The target is a bacterial DUF2255 family protein.

Target sequence: MEVVELHTQDEKGETVTTRLWIVDDEGYQYLRVGADGSGWFSRLQANGSFEMTRDGVTARYETVLRRDKSDRINDLMQVKYTWGDSLIGTLVGSREKSIPIELHPLS

Starting binder sequence: QEEEEEEVKEQFMASFQFDEEDYKKAKKKLKKNPSLLLKAFKIVLKAFVKYGKNPKERIKIIVALKFLIIVYIERNQ

Modelled complex:
């Protein structure tokens, strides 16, 4: 069960590391946030770009919100994470209108 | 007691997309809604039946059960 590390900065400029699930689709990497948002999502939006560590490799990204892919990314997350995705969805609320976050590498 | 819960919280967040905010919200929601707590237990128990032979899955199942048991105990206090 793959977990990536998202590195963002808070208001004081201190790094906050968040562990997130990730899926791949059509050559891009996607994170998912619930429709109500979250602390890490707010920091991601405020920072504009951020670093993410995946499989020991750290790179910098900016994002495109792909609300049009909500159902597809939900399906991919369910396939990859199986019962864990079902459990977390029950605990934190519906996956309906979740927000896929498409990652674009910065060169 | 609280040291044990902190360990469970860290173990859970290591395997699932479930941060500290999610943990607090989930506990509050589950304490208020026993049918939802039962649904969560059913998901984990079904996972044990289907994936329990896989050692890596079994570890995650146990961590999830520990969390739900903590909530169950706290609900009854």
């Amino acid at each position: 069960m793959e977990v990536v590390e998202l590195h963002t900065q808070d208001e004081k400029g201190e790094t906050v590391t968040t562990r997130l699930w990730i899926v791949d689709d059509e050559g891009y990497q996607y994170l998912r946030v619930g429709a109500d948002g979250s602390g890490w999502f707010s920091r991601l939006q405020a920072n504009g770009s951020f670093e993410m560590t995946r499989d020991g490799v750290t790179a910098r990204y900016e994002t495109v919100l792909r609300r049009d892919k909500s159902d597809r990314i939900n399906d991919l997350m369910q396939v990859k994470y199986t019962w864990g995705d079902s459990l977390i969805g029950t605990l934190v609320g519906s996956r309906e209108k979740s927000i896929p976050i498409e990652l674009h590498p910065l060169s | 007691q609280e040291e044990e819960e902190e360990e469970v919280k860290e173990q859970f967040m290591a395997s699932f997309q479930f941060d500290e905010e999610d943990y607090k919200k989930a506990k509050k929601k589950l304490k208020k809604n026993p049918s939802l707590l039962l649904k969560a237990f059913k998901i984990v128990l079904k996972a044990f039946v289907k994936y329990g032979k896989n050692p890596k899955e079994r570890i995650k199942i146990i961590v999830a059960l520990k969390f739900l048991i903590i909530v169950y105990i706290e609900r009854n206090q």

All structures here are computed, and every verdict comes from a prediction about the interface, not from a measured affinity.

The first variant combines A14I and D22E, and is expected to be a weaker binder than the starting design. In the binder's first helix, A14 only grazes target V3 and R19, whereas isoleucine packs against R19. In the second helix, D22 rests on target V92, but the longer glutamate leaves it and just brushes G37 and S38. Binder S15 also loses its backbone hydrogen bond to target W21. Either substitution could be responsible.

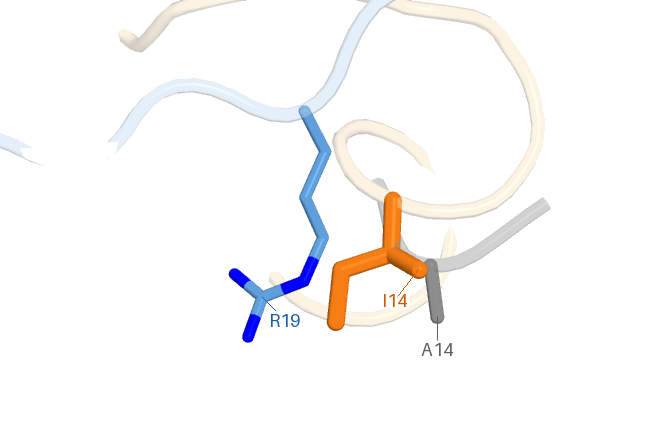
A14I beside target R19, with the old side chain in gray, the new one in orange and target residues in blue. The close-ups each come from a single predicted structure, whose polar contacts are dashed; a bond that most other predictions lack is treated as absent in the text.

With A26I alone, predicted affinity decreases. This second-helix alanine sits against target L91, and isoleucine keeps that contact while reaching V92. However, binder F12 comes away from target L87, I88 and L91. The larger, branched side chain may prop the binder off this hydrophobic patch.

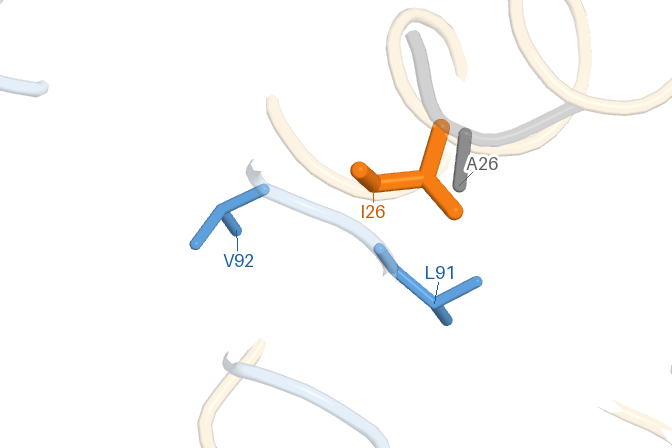
A26I with target L91 and V92.

Pairing M13I with A26V also lowers predicted affinity. Binder M13 hardly reaches target R19, and isoleucine there has no steady partner. V26 lies on target L91 as alanine does, but binder F12 again loses L87 and L91. M13I may contribute, though both results fit a preference for a small residue at 26.

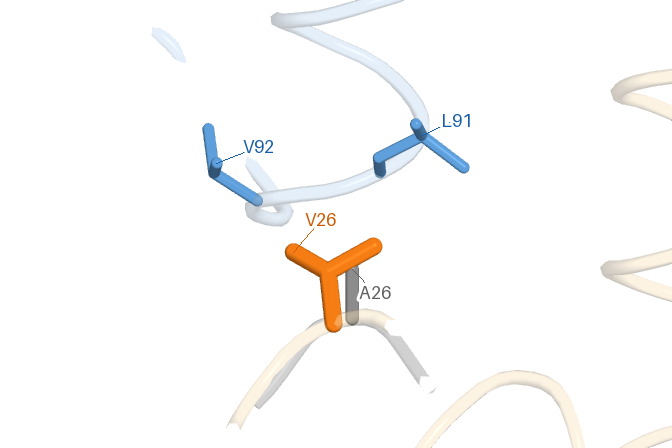
A26V with target L91 and V92.

A14S together with K60P is expected to give a stronger binder. Serine at 14 is as marginal to target V3 and R19 as alanine, and proline in the fourth helix packs on target M1 and W83, just as lysine does. Binder F12 and F67 even lose touch with target L91. The contacts do not explain the gain, and neither substitution can claim it alone. This variant becomes the incumbent, so both carry forward.

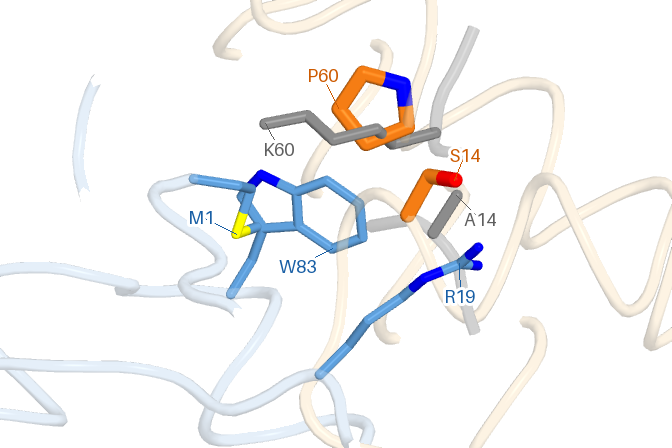
K60P and A14S with target M1, R19 and W83.

Next come F12N, A47V and E57R, and predicted affinity decreases sharply. In the incumbent, F12 packs on target I88, A47 in the third helix lies against target W83, and E57 in the fourth hydrogen-bonds to that tryptophan. The variant cannot be placed on the target with confidence, so its contacts are unknown. Lost hydrophobic surface, crowding at W83 and the charge reversal are all plausible causes.

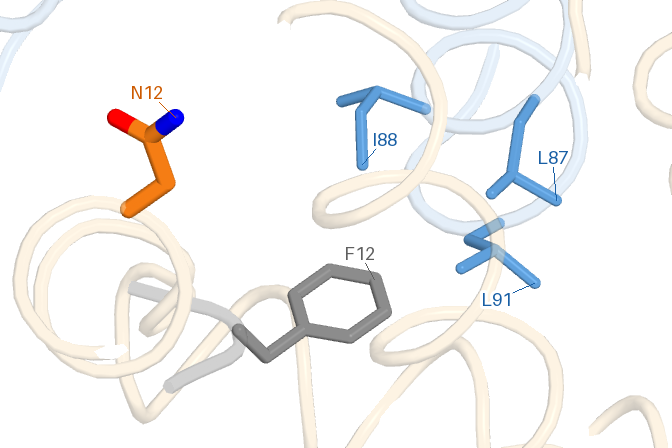
F12N with target L87, I88 and L91, the variant being laid onto the earlier design's pose.

The variant with F16L, Q17E and E57M is expected to be a much weaker binder. F16 and Q17 lie in the loop after the binder's first helix. F16 nestles among target W21, W83, G84 and I88, and leucine picks up M1 but misses W83. Q17 packs against target L20 and W21 and hydrogen-bonds to the backbone of W21 and R32. Glutamate retains the W21 interactions, but loses L20 and trades the R32 backbone bond for a salt bridge. M57 touches target W83 without a hydrogen bond. The new charge pair apparently cannot offset the combined losses.

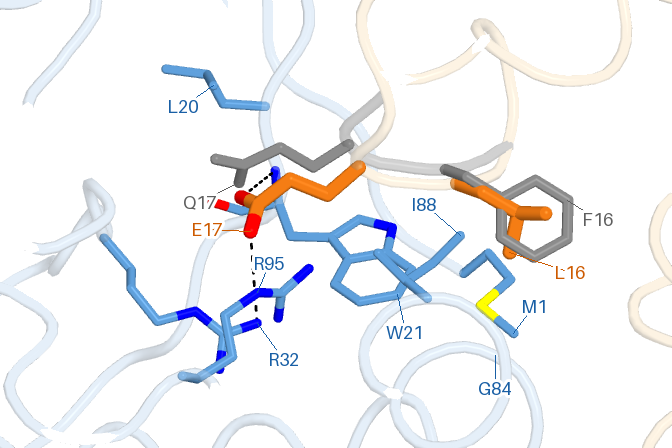
F16L and Q17E with target M1, L20, W21, R32, G84, I88 and R95.

F16K on its own brings a large decrease in predicted affinity. Lysine still lies along target W83 and I88 but gives up W21 and G84. Binder S14 gains a backbone hydrogen bond to target R19, while binder E10 loses its salt bridge to R19, S15 its bond to W21 and F12 its contact with I88. A flexible, charged chain is probably a poor replacement for a flat ring in this largely nonpolar pocket.

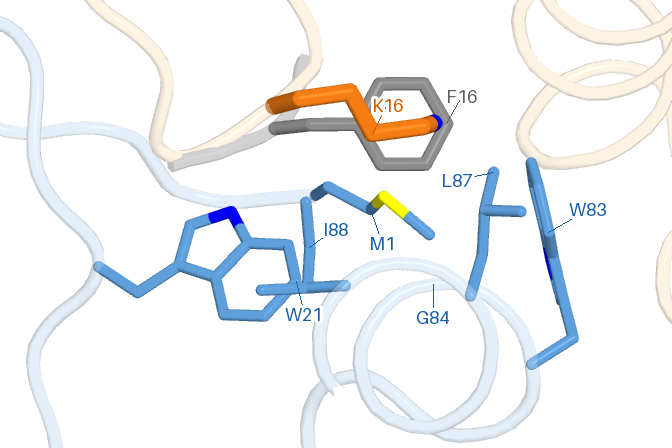
F16K with target M1, W21, W83, G84, L87 and I88.

Combining S14D, F16W and K39R is likewise expected to weaken binding greatly. Tryptophan keeps the phenylalanine's partners and adds target M1 and L87. D14 forms a salt bridge with target R19 as binder E10 loses its own, and R39 in the third helix scarcely reaches target T90, on which lysine packs. The S15 backbone bond and the F12 contact with target I88 disappear too. The bigger ring may displace its neighbors, although it is not tested alone.

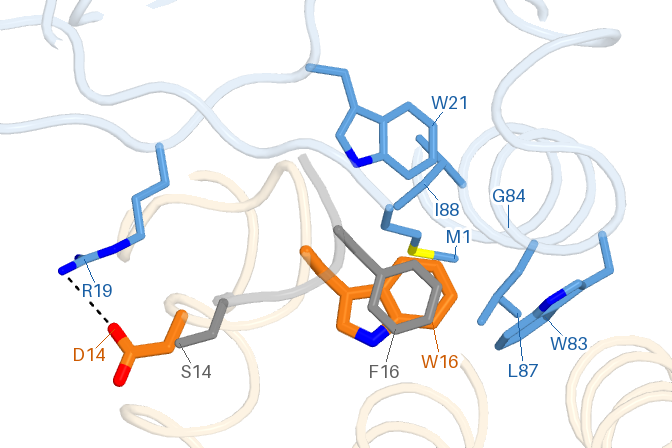
F16W and S14D with target M1, R19, W21, W83, G84, L87 and I88.

For F12W, predicted affinity decreases. Where the incumbent's phenylalanine contacts only target I88, tryptophan spreads across L87, I88 and L91, and binder I43 gains target T90. Nothing in these contacts accounts for the decline, a reminder that more packing need not mean a better fit.

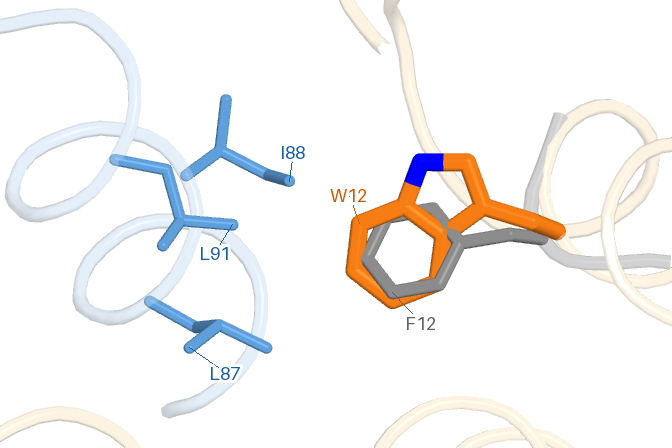
F12W with target L87, I88 and L91.

Q17H is expected to make a far weaker binder. Histidine still packs against target L20 and W21, but the hydrogen bonds to the backbone of W21 and R32 are gone. Binder E10 also lets go of target R19, and D22 of V92. Glutamine's amide can both donate and accept hydrogen bonds at the end of a flexible chain, and a rigid ring probably cannot match that geometry.

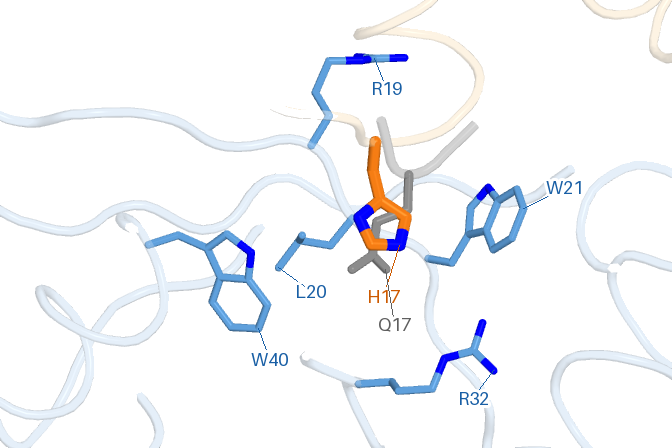
Q17H with target R19, L20, W21, R32 and W40.

When S14D, F18I and K29R go in together, predicted affinity falls steeply. D14 again pairs with target R19 while the E10 bridge is lost. In the binder's loop, F18 spans target I88, L91 and V92, but isoleucine reaches only I88. In the second helix, K29 hydrogen-bonds to the backbone of target L91, and arginine adds that of T90. Binder Q17 loses its bond to target R32, and I43 its contact with S86. The reduced coverage at 18 is a likely culprit, but this variant cannot separate the substitutions.

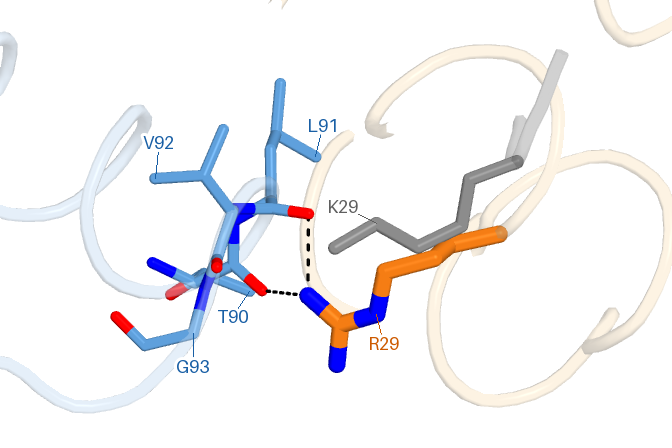
K29R with target T90, L91, V92 and G93.

A much weaker binder is also expected from E10Q with D22Y. Neutral glutamine cannot form the salt bridge to target R19 and makes only glancing contact. Tyrosine at 22 abandons target V92 to pack on S38 and hydrogen-bond to the backbone of G37. As with D22E, leaving V92 accompanies a predicted loss, though both times another substitution is present.

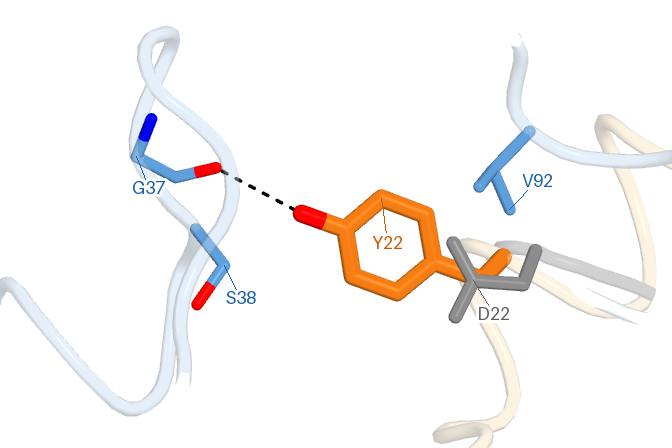
D22Y with target G37, S38 and V92.

F18L by itself decreases predicted affinity substantially. Like isoleucine, leucine holds target I88 but falls short of L91 and V92. Binder E10, F12 and I43 also lose their contacts with target R19, I88 and S86, respectively. Hydrophobicity alone seems insufficient here, and the reach of the phenyl ring is probably what lets it lie along the target helix.

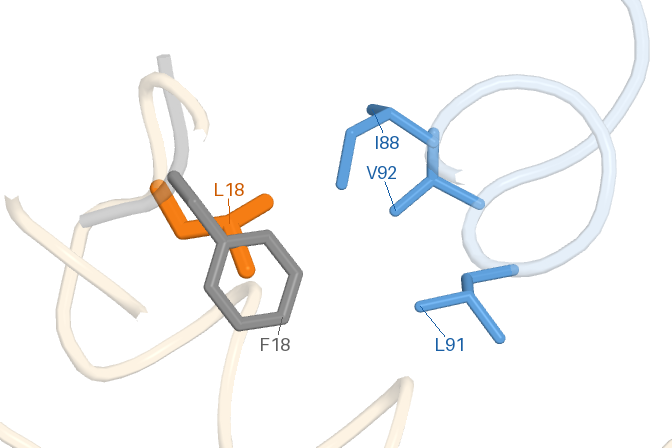
F18L with target I88, L91 and V92.

The variant carrying Q17K, A40D and I61L is expected to bind far more weakly. Lysine keeps the packing on target L20 and W21, but loses the backbone hydrogen bonds and puts a positive charge near target R32. In the third helix, A40 is barely within reach of target L87 and L91; aspartate hydrogen-bonds to T90 but presses a charge against nonpolar L87. L61 packs on target W83 as isoleucine does. The interface contacts of binder E10, F12 and S15 suffer as well. Both new charges look poorly placed.

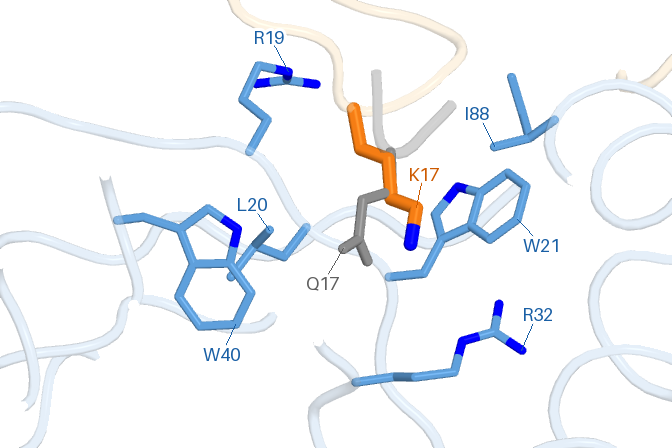
Q17K with target R19, L20, W21, R32, W40 and I88.

With Q17L and Y51H, predicted affinity again drops a long way. Leucine packs broadly across target V3, R19, L20 and W21, but its side chain cannot hydrogen-bond. At 51, in the third helix, tyrosine rests on target W83 and the smaller histidine hardly touches it. Binder E10 and S15 lose their bonds to target R19 and W21. Y51H may share the blame, but every replacement for Q17 loses the bond to the R32 backbone, which suggests that this bond matters.

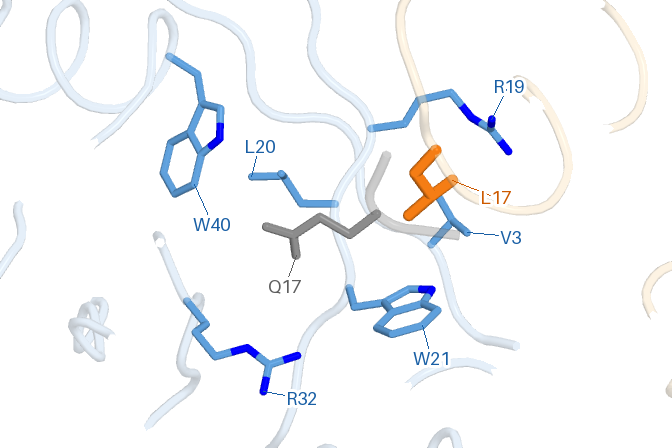
Q17L with target V3, R19, L20, W21, R32 and W40.

K29R, now on its own, is expected to be a stronger binder. Arginine extends lysine's hydrogen bonding from the backbone of target L91 to that of T90, and also packs on V92 and G93. Its guanidinium group plausibly suits the exposed carbonyls at the end of this target helix. The earlier decline with K29R therefore probably comes from F18I, S14D or both. R29 joins S14 and P60 in the new incumbent.

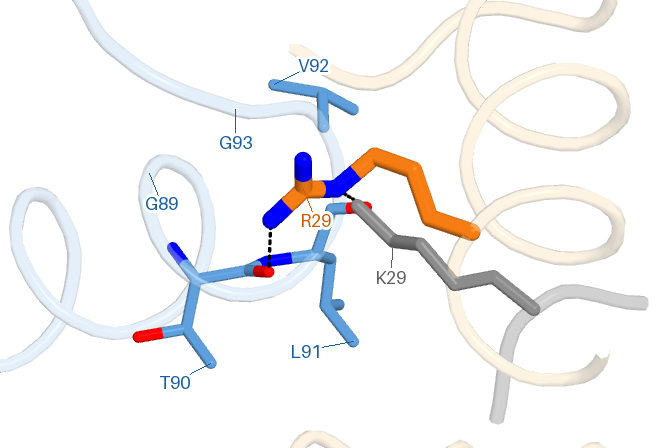
K29R with target G89, T90, L91, V92 and G93.

Adding S15F, E21F and E57Q increases predicted affinity. F15 preserves serine's contact with target M1 and its backbone hydrogen bond to W21. At binder position 21, in the second helix, phenylalanine exchanges glutamate's bond to the backbone of target G39 for packing on S38. Q57 keeps the hydrogen bond to target W83 without a charge. Elsewhere, binder D19 gains a hydrogen bond to target S38 and binder K25 a salt bridge to target D36, while binder L36 leaves T90. Closer engagement of the target's D36 to S38 loop may explain the gain, but no single substitution can be credited. All three are kept.

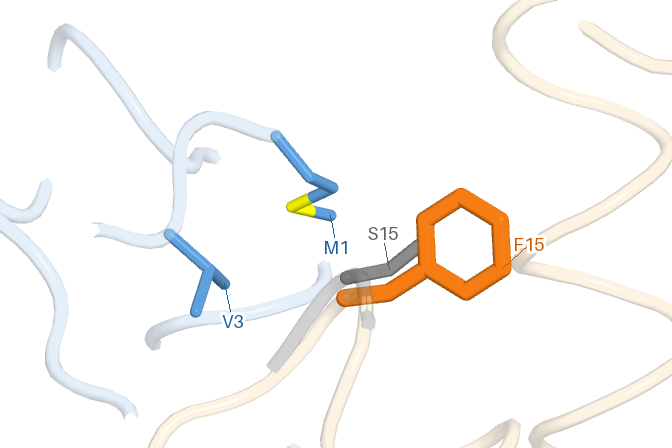
S15F with target M1 and V3.

That incumbent is the best design overall, carrying A14S, S15F, E21F, K29R, E57Q and K60P. Its interface is predicted with confidence, and it is expected to be a much stronger binder than the starting design.

Final binder sequence: QEEEEEEVKEQFMSFFQFDEFDYKKAKKRLKKNPSLLLKAFKIVLKAFVKYGKNPKQRIPIIVALKFLIIVYIERNQ

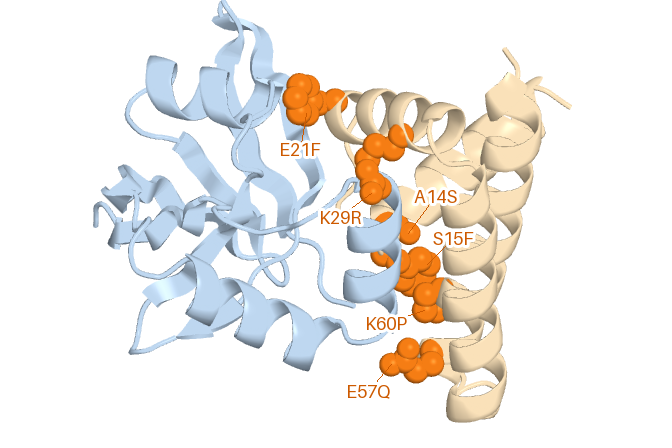
The final complex, with the target in pale blue, the binder in pale orange and side chains that differ from the start as orange spheres.

For this target, the predictions favor an interface built on the binder's loop: phenylalanine at 16 between target W21, W83 and I88, glutamine at 17 bonding to the backbone of target W21 and R32, and phenylalanine at 18 across target I88, L91 and V92. Around that core they favor phenylalanine at 12, a small alanine at 26 and arginine at 29 to engage the end of the target helix. With less certainty, they support E10 paired with target R19, D22 against target V92, and a side chain at 57 that can hydrogen-bond to target W83, which binder A47, Y51, P60 and I61 also cover. S14 and P60 are supported only as a pair, and F15, F21 and Q57 only as a group.

The predictions disfavor aliphatic replacements at 18, lysine at 16, branched bulk at 26, tryptophan at 12 and anything at 17 that gives up glutamine's backbone hydrogen bonds. Extra packing or a new salt bridge is not expected to help when it comes at the cost of those core contacts.